Scientist: The target is a toxin from Pseudomonadota, possibly just one domain of it: MGIGLAECAEAIREGRLLDQLESTNYPGQKIAVVEHNGYAFAVPYVENDEEIFLKTAFPSRKLTRKYLRN

The starting antibody Fv, numbered sequentially along each chain, is: VH: QVQLVQSGAEVKKPGASVKVSCKASGYTFTSYDMHWVRQAPGQRLEWMGDIYSSSGNTGYNQKFKGRVTITRDTSASTAYMELSSLRSEDTAVYYCARQEGGSLDSWGQGTLVTVSS VL: DIVMTQSPLSLPVTPGEPASISCRSRQSLRINGEPAYLAWYLQKPGQSPQLLIYKNSNRASGVPDRFSGSGSGTDFTLKISRVEAEDVGVYYCFQLLKRPVTFGGGTKLEIK

This is the structural model for those sequences.
Amino acid sequence: MGIGLAECAEAIREGRLLDQLESTNYPGQKIAVVEHNGYAFAVPYVENDEEIFLKTAFPSRKLTRKYLRN
Amino acid sequence: QVQLVQSGAEVKKPGASVKVSCKASGYTFTSYDMHWVRQAPGQRLEWMGDIYSSSGNTGYNQKFKGRVTITRDTSASTAYMELSSLRSEDTAVYYCARQEGGSLDSWGQGTLVTVSS
Amino acid sequence: DIVMTQSPLSLPVTPGEPASISCRSRQSLRINGEPAYLAWYLQKPGQSPQLLIYKNSNRASGVPDRFSGSGSGTDFTLKISRVEAEDVGVYYCFQLLKRPVTFGGGTKLEIK
């Protein structure tokens, strides 16, 4: 259940960004909730006025239940 | 062929609610996001929110938070948008639109909602 | 919110002449080195918006090849190589990289 950062970026470009969450542990970092093939991924990222920089991607069973499977 | 057919025009008084329907055909309804966009007379297009048809997960424009509820009925392939506490400023044409590949590729015909005293 | 600013707001054109419509985002629309996807819509008088260009430069089905889109980052352009009477209406740019989803303010193309 994995995804590369290029596929995360494409999912976001195609509008599969389900939510943006604040990071409580890292100022300036946010968590993108990204849908890919029916599963939700937590994607930590930072941004400036010119670009969004994705750090990594984790599959999340909790986020999948919350955002995709009620 | 993708088609989105919306319910008919409505006239409402301030303080009432309106619920607009959008019936989809020609594609697998549960595989796509559906968006709601409105346009007041002479004004720009304004995004209201969306729903992922399979799960019912929604997102809303904060401008409308608390007044907009987007739902769907998967067995009827139909999305709904309900706007409560109507004001005269809510007079607009309301559109549903399907998301595909980073854009809204198919639009309903629009539903005029008129809010007048 | 990602603000999309269009120019000009009004564009009177003589039939047969080219037209160019600009859309600028206040923030760069890039993610990990790749441009975000921008779309263009035409709303003809009395009609629903119709998709013209998706993913920055791809023409939607049935859209004549006189329409082209270009740009990346913060600056995007829609061009019509030879304007025809049927091209009258309001043109909108559009992003859904981030919620809320936003449209440009519109460019009204008219025949003069």

Colleague: Every structure and binding outcome here is computed, not measured.

Scientist: Relative to the starting design, would heavy-chain Q99V be expected to raise or lower binding?

Colleague: Neither, most likely. In CDR-H3, glutamine hydrogen-bonds to the backbone of target E14 and G15, whereas valine simply rests against G15. Those bonds seem dispensable here. The starting design remains the running best.

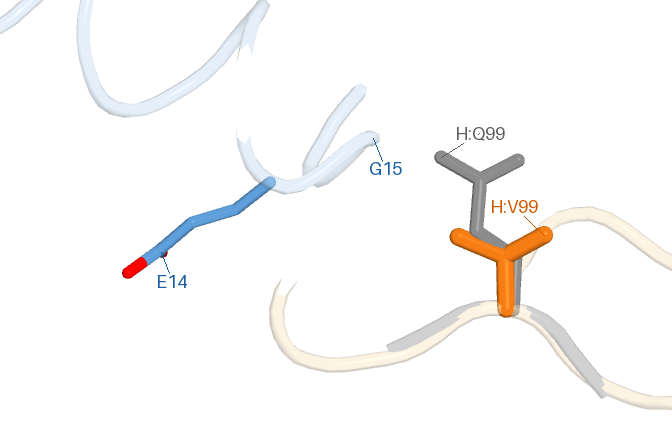
Heavy-chain Q99V near target E14 and G15, with the old side chain gray, the new one orange and target residues blue. In every panel, a dashed line is a polar contact in that particular model; the text follows the consensus of the predictions, so the two can differ.

Scientist: What verdict would you give heavy-chain S55P/Q99Y with light-chain P35K?

Colleague: Very unfavourable; predicted binding drops sharply. Originally, heavy-chain S55 hydrogen-bonds to target Y67 and N70, and light-chain P35 to target R13. The mutant has no reliable placement, so I can't single out a change.

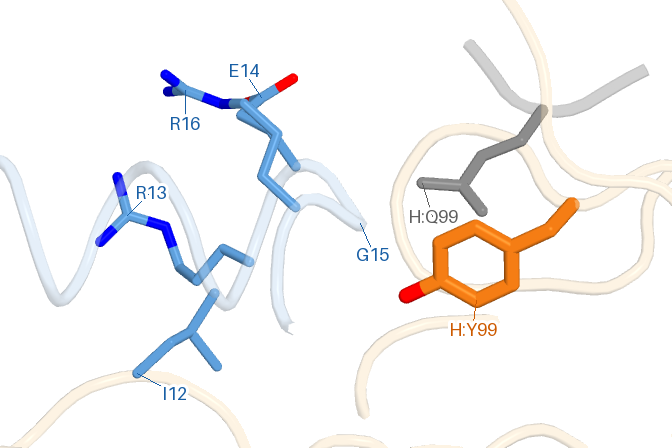
Heavy-chain Q99Y beside target residues I12 to R16.

Scientist: Is heavy-chain S55T with light-chain R30E/L97P something I'd regret ordering?

Colleague: Probably; modelled binding gets much worse, and the pose is uncertain. Light-chain R30 normally lies against target E51, and light-chain L97 against target I12 and I52. Glutamate could repel E51 and proline could distort CDR-L3, but neither is tested alone.

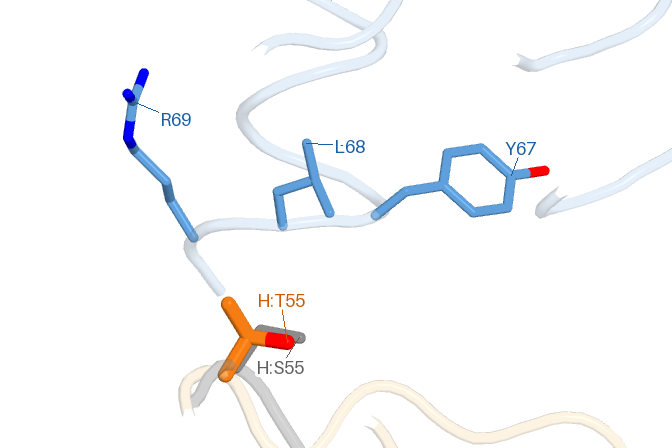
Heavy-chain S55T overlaid on the earlier pose, near target Y67, L68 and R69.

Scientist: What is the expected affinity change for light-chain Y37I?

Colleague: A large decrease. This CDR-L1 tyrosine hydrogen-bonds to target E10 and covers E10, R13 and E14 along a helix. Isoleucine reaches only R13, and light-chain L97 loses target I12. A broad ring apparently suits this surface better.

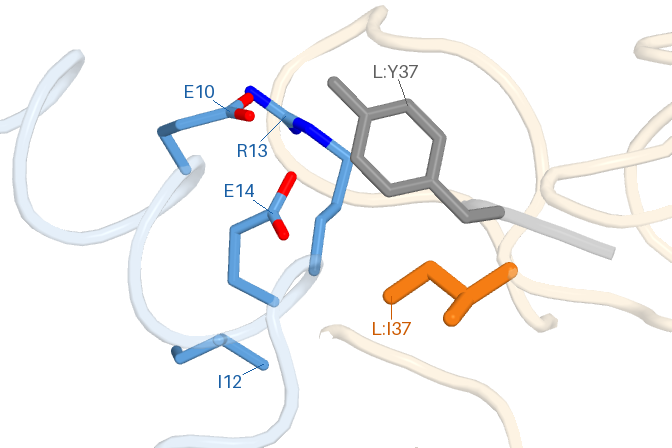
Light-chain Y37I with target E10, I12, R13 and E14.

Scientist: Would heavy-chain G102Y with light-chain K98I likely compromise the hold on the target?

Colleague: Yes, severely, by prediction. Heavy-chain G102 makes a backbone hydrogen bond with target E14, and light-chain K98 a salt bridge with target E47. Isoleucine can't form that bridge, and tyrosine may crowd CDR-H3, though no dependable pose emerges to check against.

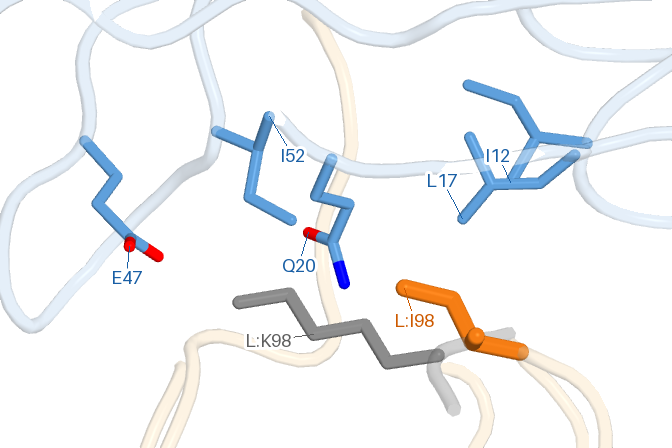
Light-chain K98I near target Q20, E47 and I52.

Scientist: Would heavy-chain D33G with light-chain E34I be expected to raise or lower binding?

Colleague: Neither; it likely stays level. Heavy-chain position 33 has no lasting target contact either way, and light-chain I34 leans on target R13 as the glutamate does. New heavy-chain contacts with target L18 and G15 bring no net benefit, so nothing carries forward.

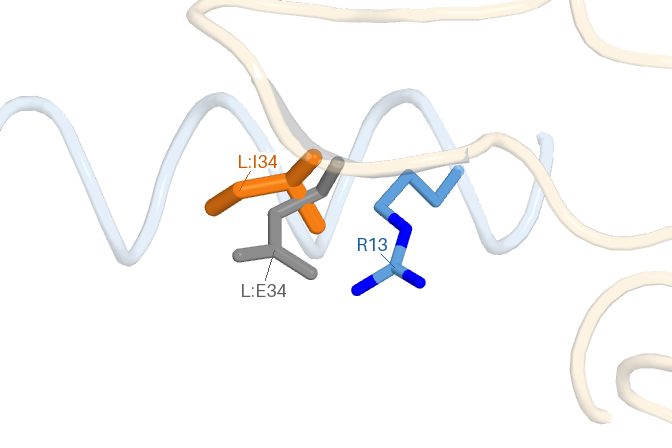
Light-chain E34I beside target R13.

Scientist: What's your verdict on light-chain S28Q/Y37F?

Colleague: Unfavourable; predicted binding goes down. Serine hydrogen-bonds to the target's D49–E50 loop, whereas glutamine only grazes E50. Phenylalanine keeps target R13 and E14 but loses E10, having no hydroxyl to bond with. Either loss could be responsible.

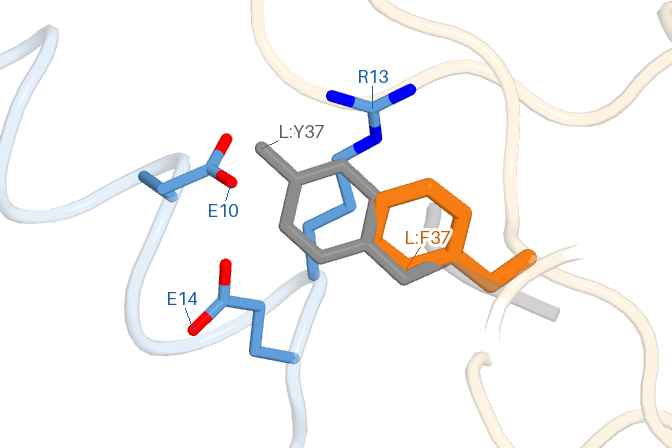
Light-chain Y37F with target E10, R13 and E14.

Scientist: Would I regret ordering heavy-chain D33S with light-chain E34N/L96Y?

Colleague: Probably; computed binding is far worse, with no convincing pose. Light-chain L96 normally sits against target G15, where tyrosine might be too bulky. The other two positions tolerate a different pair of changes, but that doesn't clear these ones.

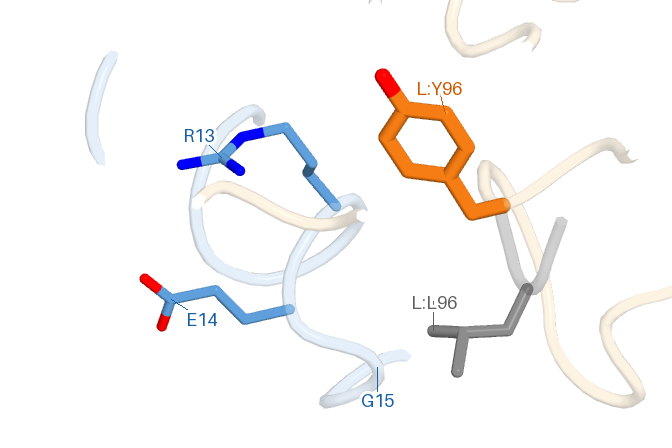
Light-chain L96Y near target R13, E14 and G15.

Scientist: What affinity change is expected for light-chain I31L?

Colleague: A large decrease. Isoleucine nestles among target A9, I12, R13, I52 and L54, a mostly hydrophobic patch between helix and strand. With leucine, the binder can't be placed reliably. Since the two differ only in branching, shape seems to be decisive.

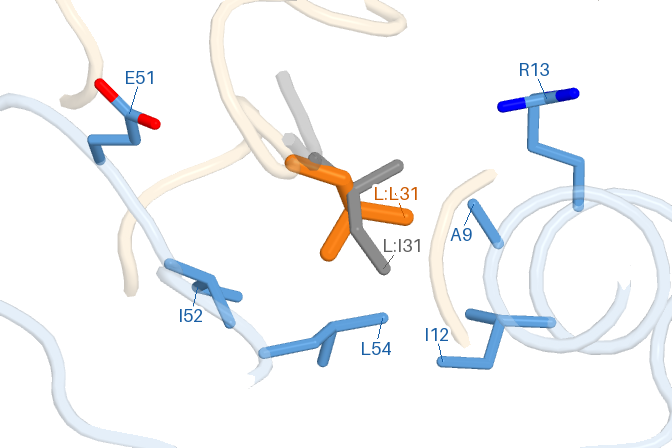
Light-chain I31L among target A9, I12, R13, I52 and L54.

Scientist: Would heavy-chain N57D with light-chain N32K compromise the hold?

Colleague: Yes, it's predicted to weaken greatly. Heavy-chain N57 touches target Y67, while light-chain N32 hydrogen-bonds to target E51, I52 and L54 along a strand. Both changes introduce charge, but the mutant's pose is too uncertain to explain the loss.

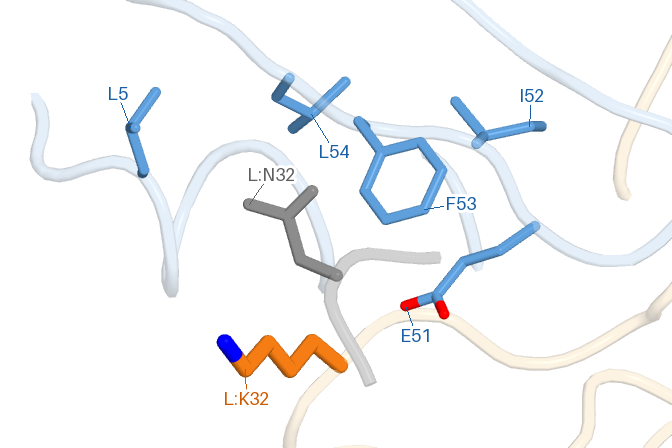
Light-chain N32K overlaid on the earlier pose, beside target residues E51 to L54.

Scientist: Should heavy-chain Y52L raise or lower binding?

Colleague: Raise it, most likely. In CDR-H2, tyrosine contacts target L68, whereas leucine meets target L18. Heavy-chain D33 gains a salt bridge with target R16, and light-chain K98 reaches target Q20. Perhaps the smaller side chain lets the binder settle more snugly. This becomes the running best.

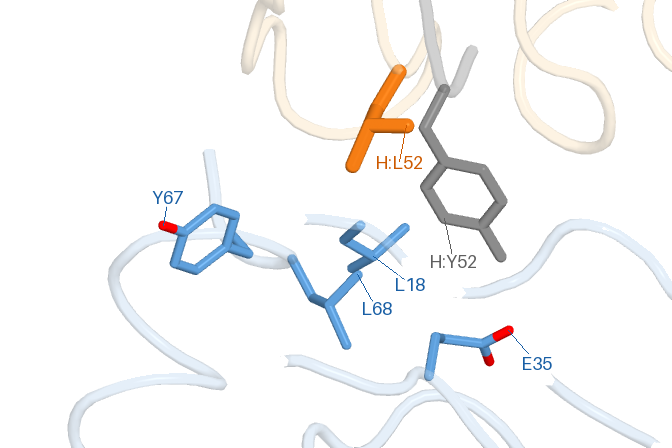
Heavy-chain Y52L with target L18, E35, Y67 and L68.

Scientist: How would you judge heavy-chain L52R with light-chain R99K?

Colleague: Unfavourably; modelled binding falls against the running best. Heavy-chain R52 trades target L18 for L68, and the salt bridge to target R16 disappears. In CDR-L3, arginine's hydrogen bond to the target L17 backbone gives way to one from lysine's backbone to target Q20. Either change could be costly, so both are dropped.

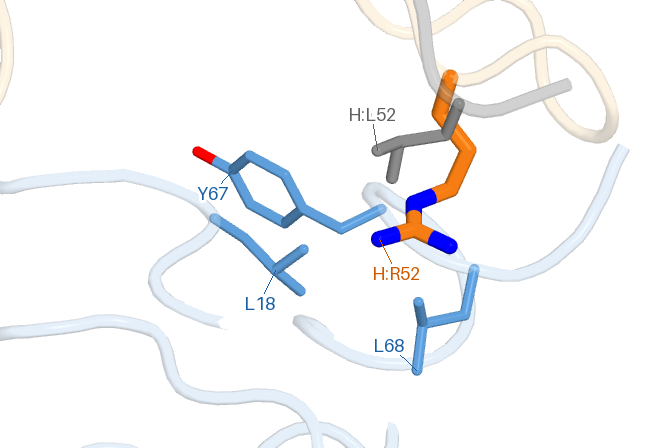
Heavy-chain L52R near target L18, Y67 and L68.

Scientist: Is light-chain R30V/N32V/Y37F an order I'd regret?

Colleague: No, it improves predicted binding. Both valines keep the backbone hydrogen bonds with target I52, and V32 lies against target E51 and F53, giving up L54. Valine favours extended backbone, which may suit this strand pairing. F37 covers target I12 and R13 instead of E10 and E14. The pose also shifts, pulling heavy-chain L52 and S55 off target L18, Y67 and L68. No change earns sole credit, and all three join the running best.

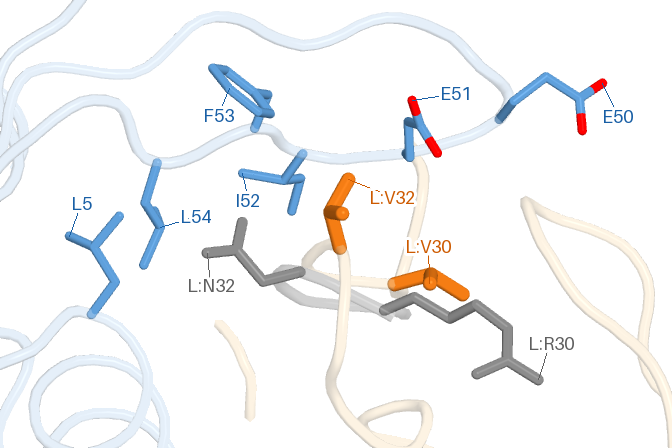
Light-chain R30V/N32V beside target residues E50 to L54.

Scientist: What is the expected affinity change for heavy-chain N57Y/Q99V?

Colleague: An increase. N57 has no stable contact in the shifted pose, whereas tyrosine reaches target L18 and Y67. V99 swaps glutamine's hydrogen bond to the target R13 backbone for packing against E14, which heavy-chain G101 and G102 now hydrogen-bond to. Q99V alone is neutral in the starting design, but the context differs, so I can't divide the credit. Both carry forward.

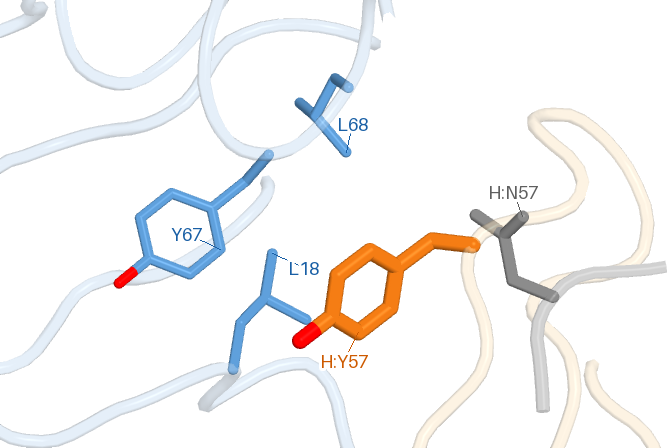
Heavy-chain N57Y with target L18, Y67 and L68.

Scientist: Would heavy-chain Y57S likely compromise the hold?

Colleague: Unlikely; the predicted hold stays about the same. Serine gives up target L18 but hydrogen-bonds to the Y67 backbone and touches L68. Heavy-chain S53 and S54 gain bonds to target R16 and E35, while light-chain R99 loses its bonds to target G15 and L17. These may offset each other. The running best keeps tyrosine.

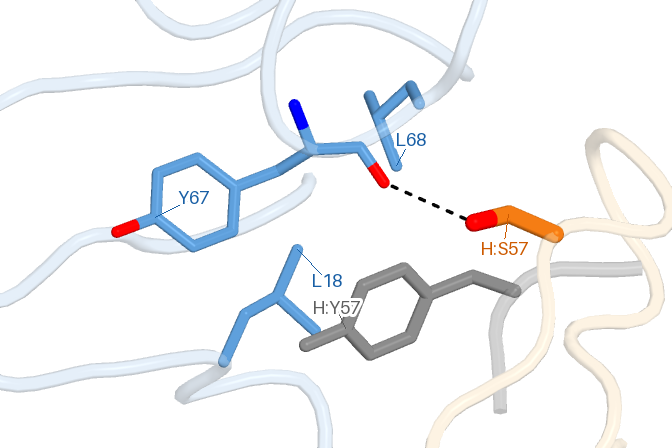
Heavy-chain Y57S with target L18, Y67 and L68.

Scientist: Which design is best overall?

Colleague: The one with heavy-chain Y52L/N57Y/Q99V and light-chain R30V/N32V/Y37F. It has a confidently modelled interface and is predicted to bind far better than the start: VH: QVQLVQSGAEVKKPGASVKVSCKASGYTFTSYDMHWVRQAPGQRLEWMGDILSSSGYTGYNQKFKGRVTITRDTSASTAYMELSSLRSEDTAVYYCARVEGGSLDSWGQGTLVTVSS VL: DIVMTQSPLSLPVTPGEPASISCRSRQSLVIVGEPAFLAWYLQKPGQSPQLLIYKNSNRASGVPDRFSGSGSGTDFTLKISRVEAEDVGVYYCFQLLKRPVTFGGGTKLEIK

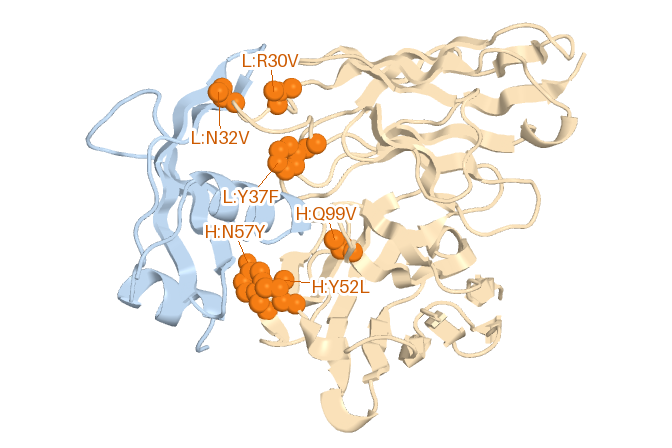
The final complex, with the target pale blue, the binder pale orange and changed side chains as orange spheres.

Scientist: So what does this target want from a binder?

Colleague: The predictions favour a CDR-L1 that pairs backbone to backbone with target I52, with valines at light-chain 30 and 32 fitting well. They favour isoleucine at light-chain 31, against target I12, I52 and L54, and an aromatic ring at light-chain 37, against target R13. Around that core, light-chain S28 bonds to the target E50 and E51 backbone, and salt bridges join light-chain K98 to target E47 and heavy-chain D33 to target R16.

On the heavy chain, they prefer leucine to tyrosine at 52, and retain the glycines at 101 and 102 beside target E14. Heavy-chain 57 accepts tyrosine or serine, and heavy-chain 99 accepts valine.

The clearest changes to avoid are light-chain I31L and Y37I. Extra bulk at heavy-chain 102 or light-chain 96, proline at heavy-chain 55 or light-chain 97, and removal of the light-chain K98 charge also look risky, though each appears only alongside other changes.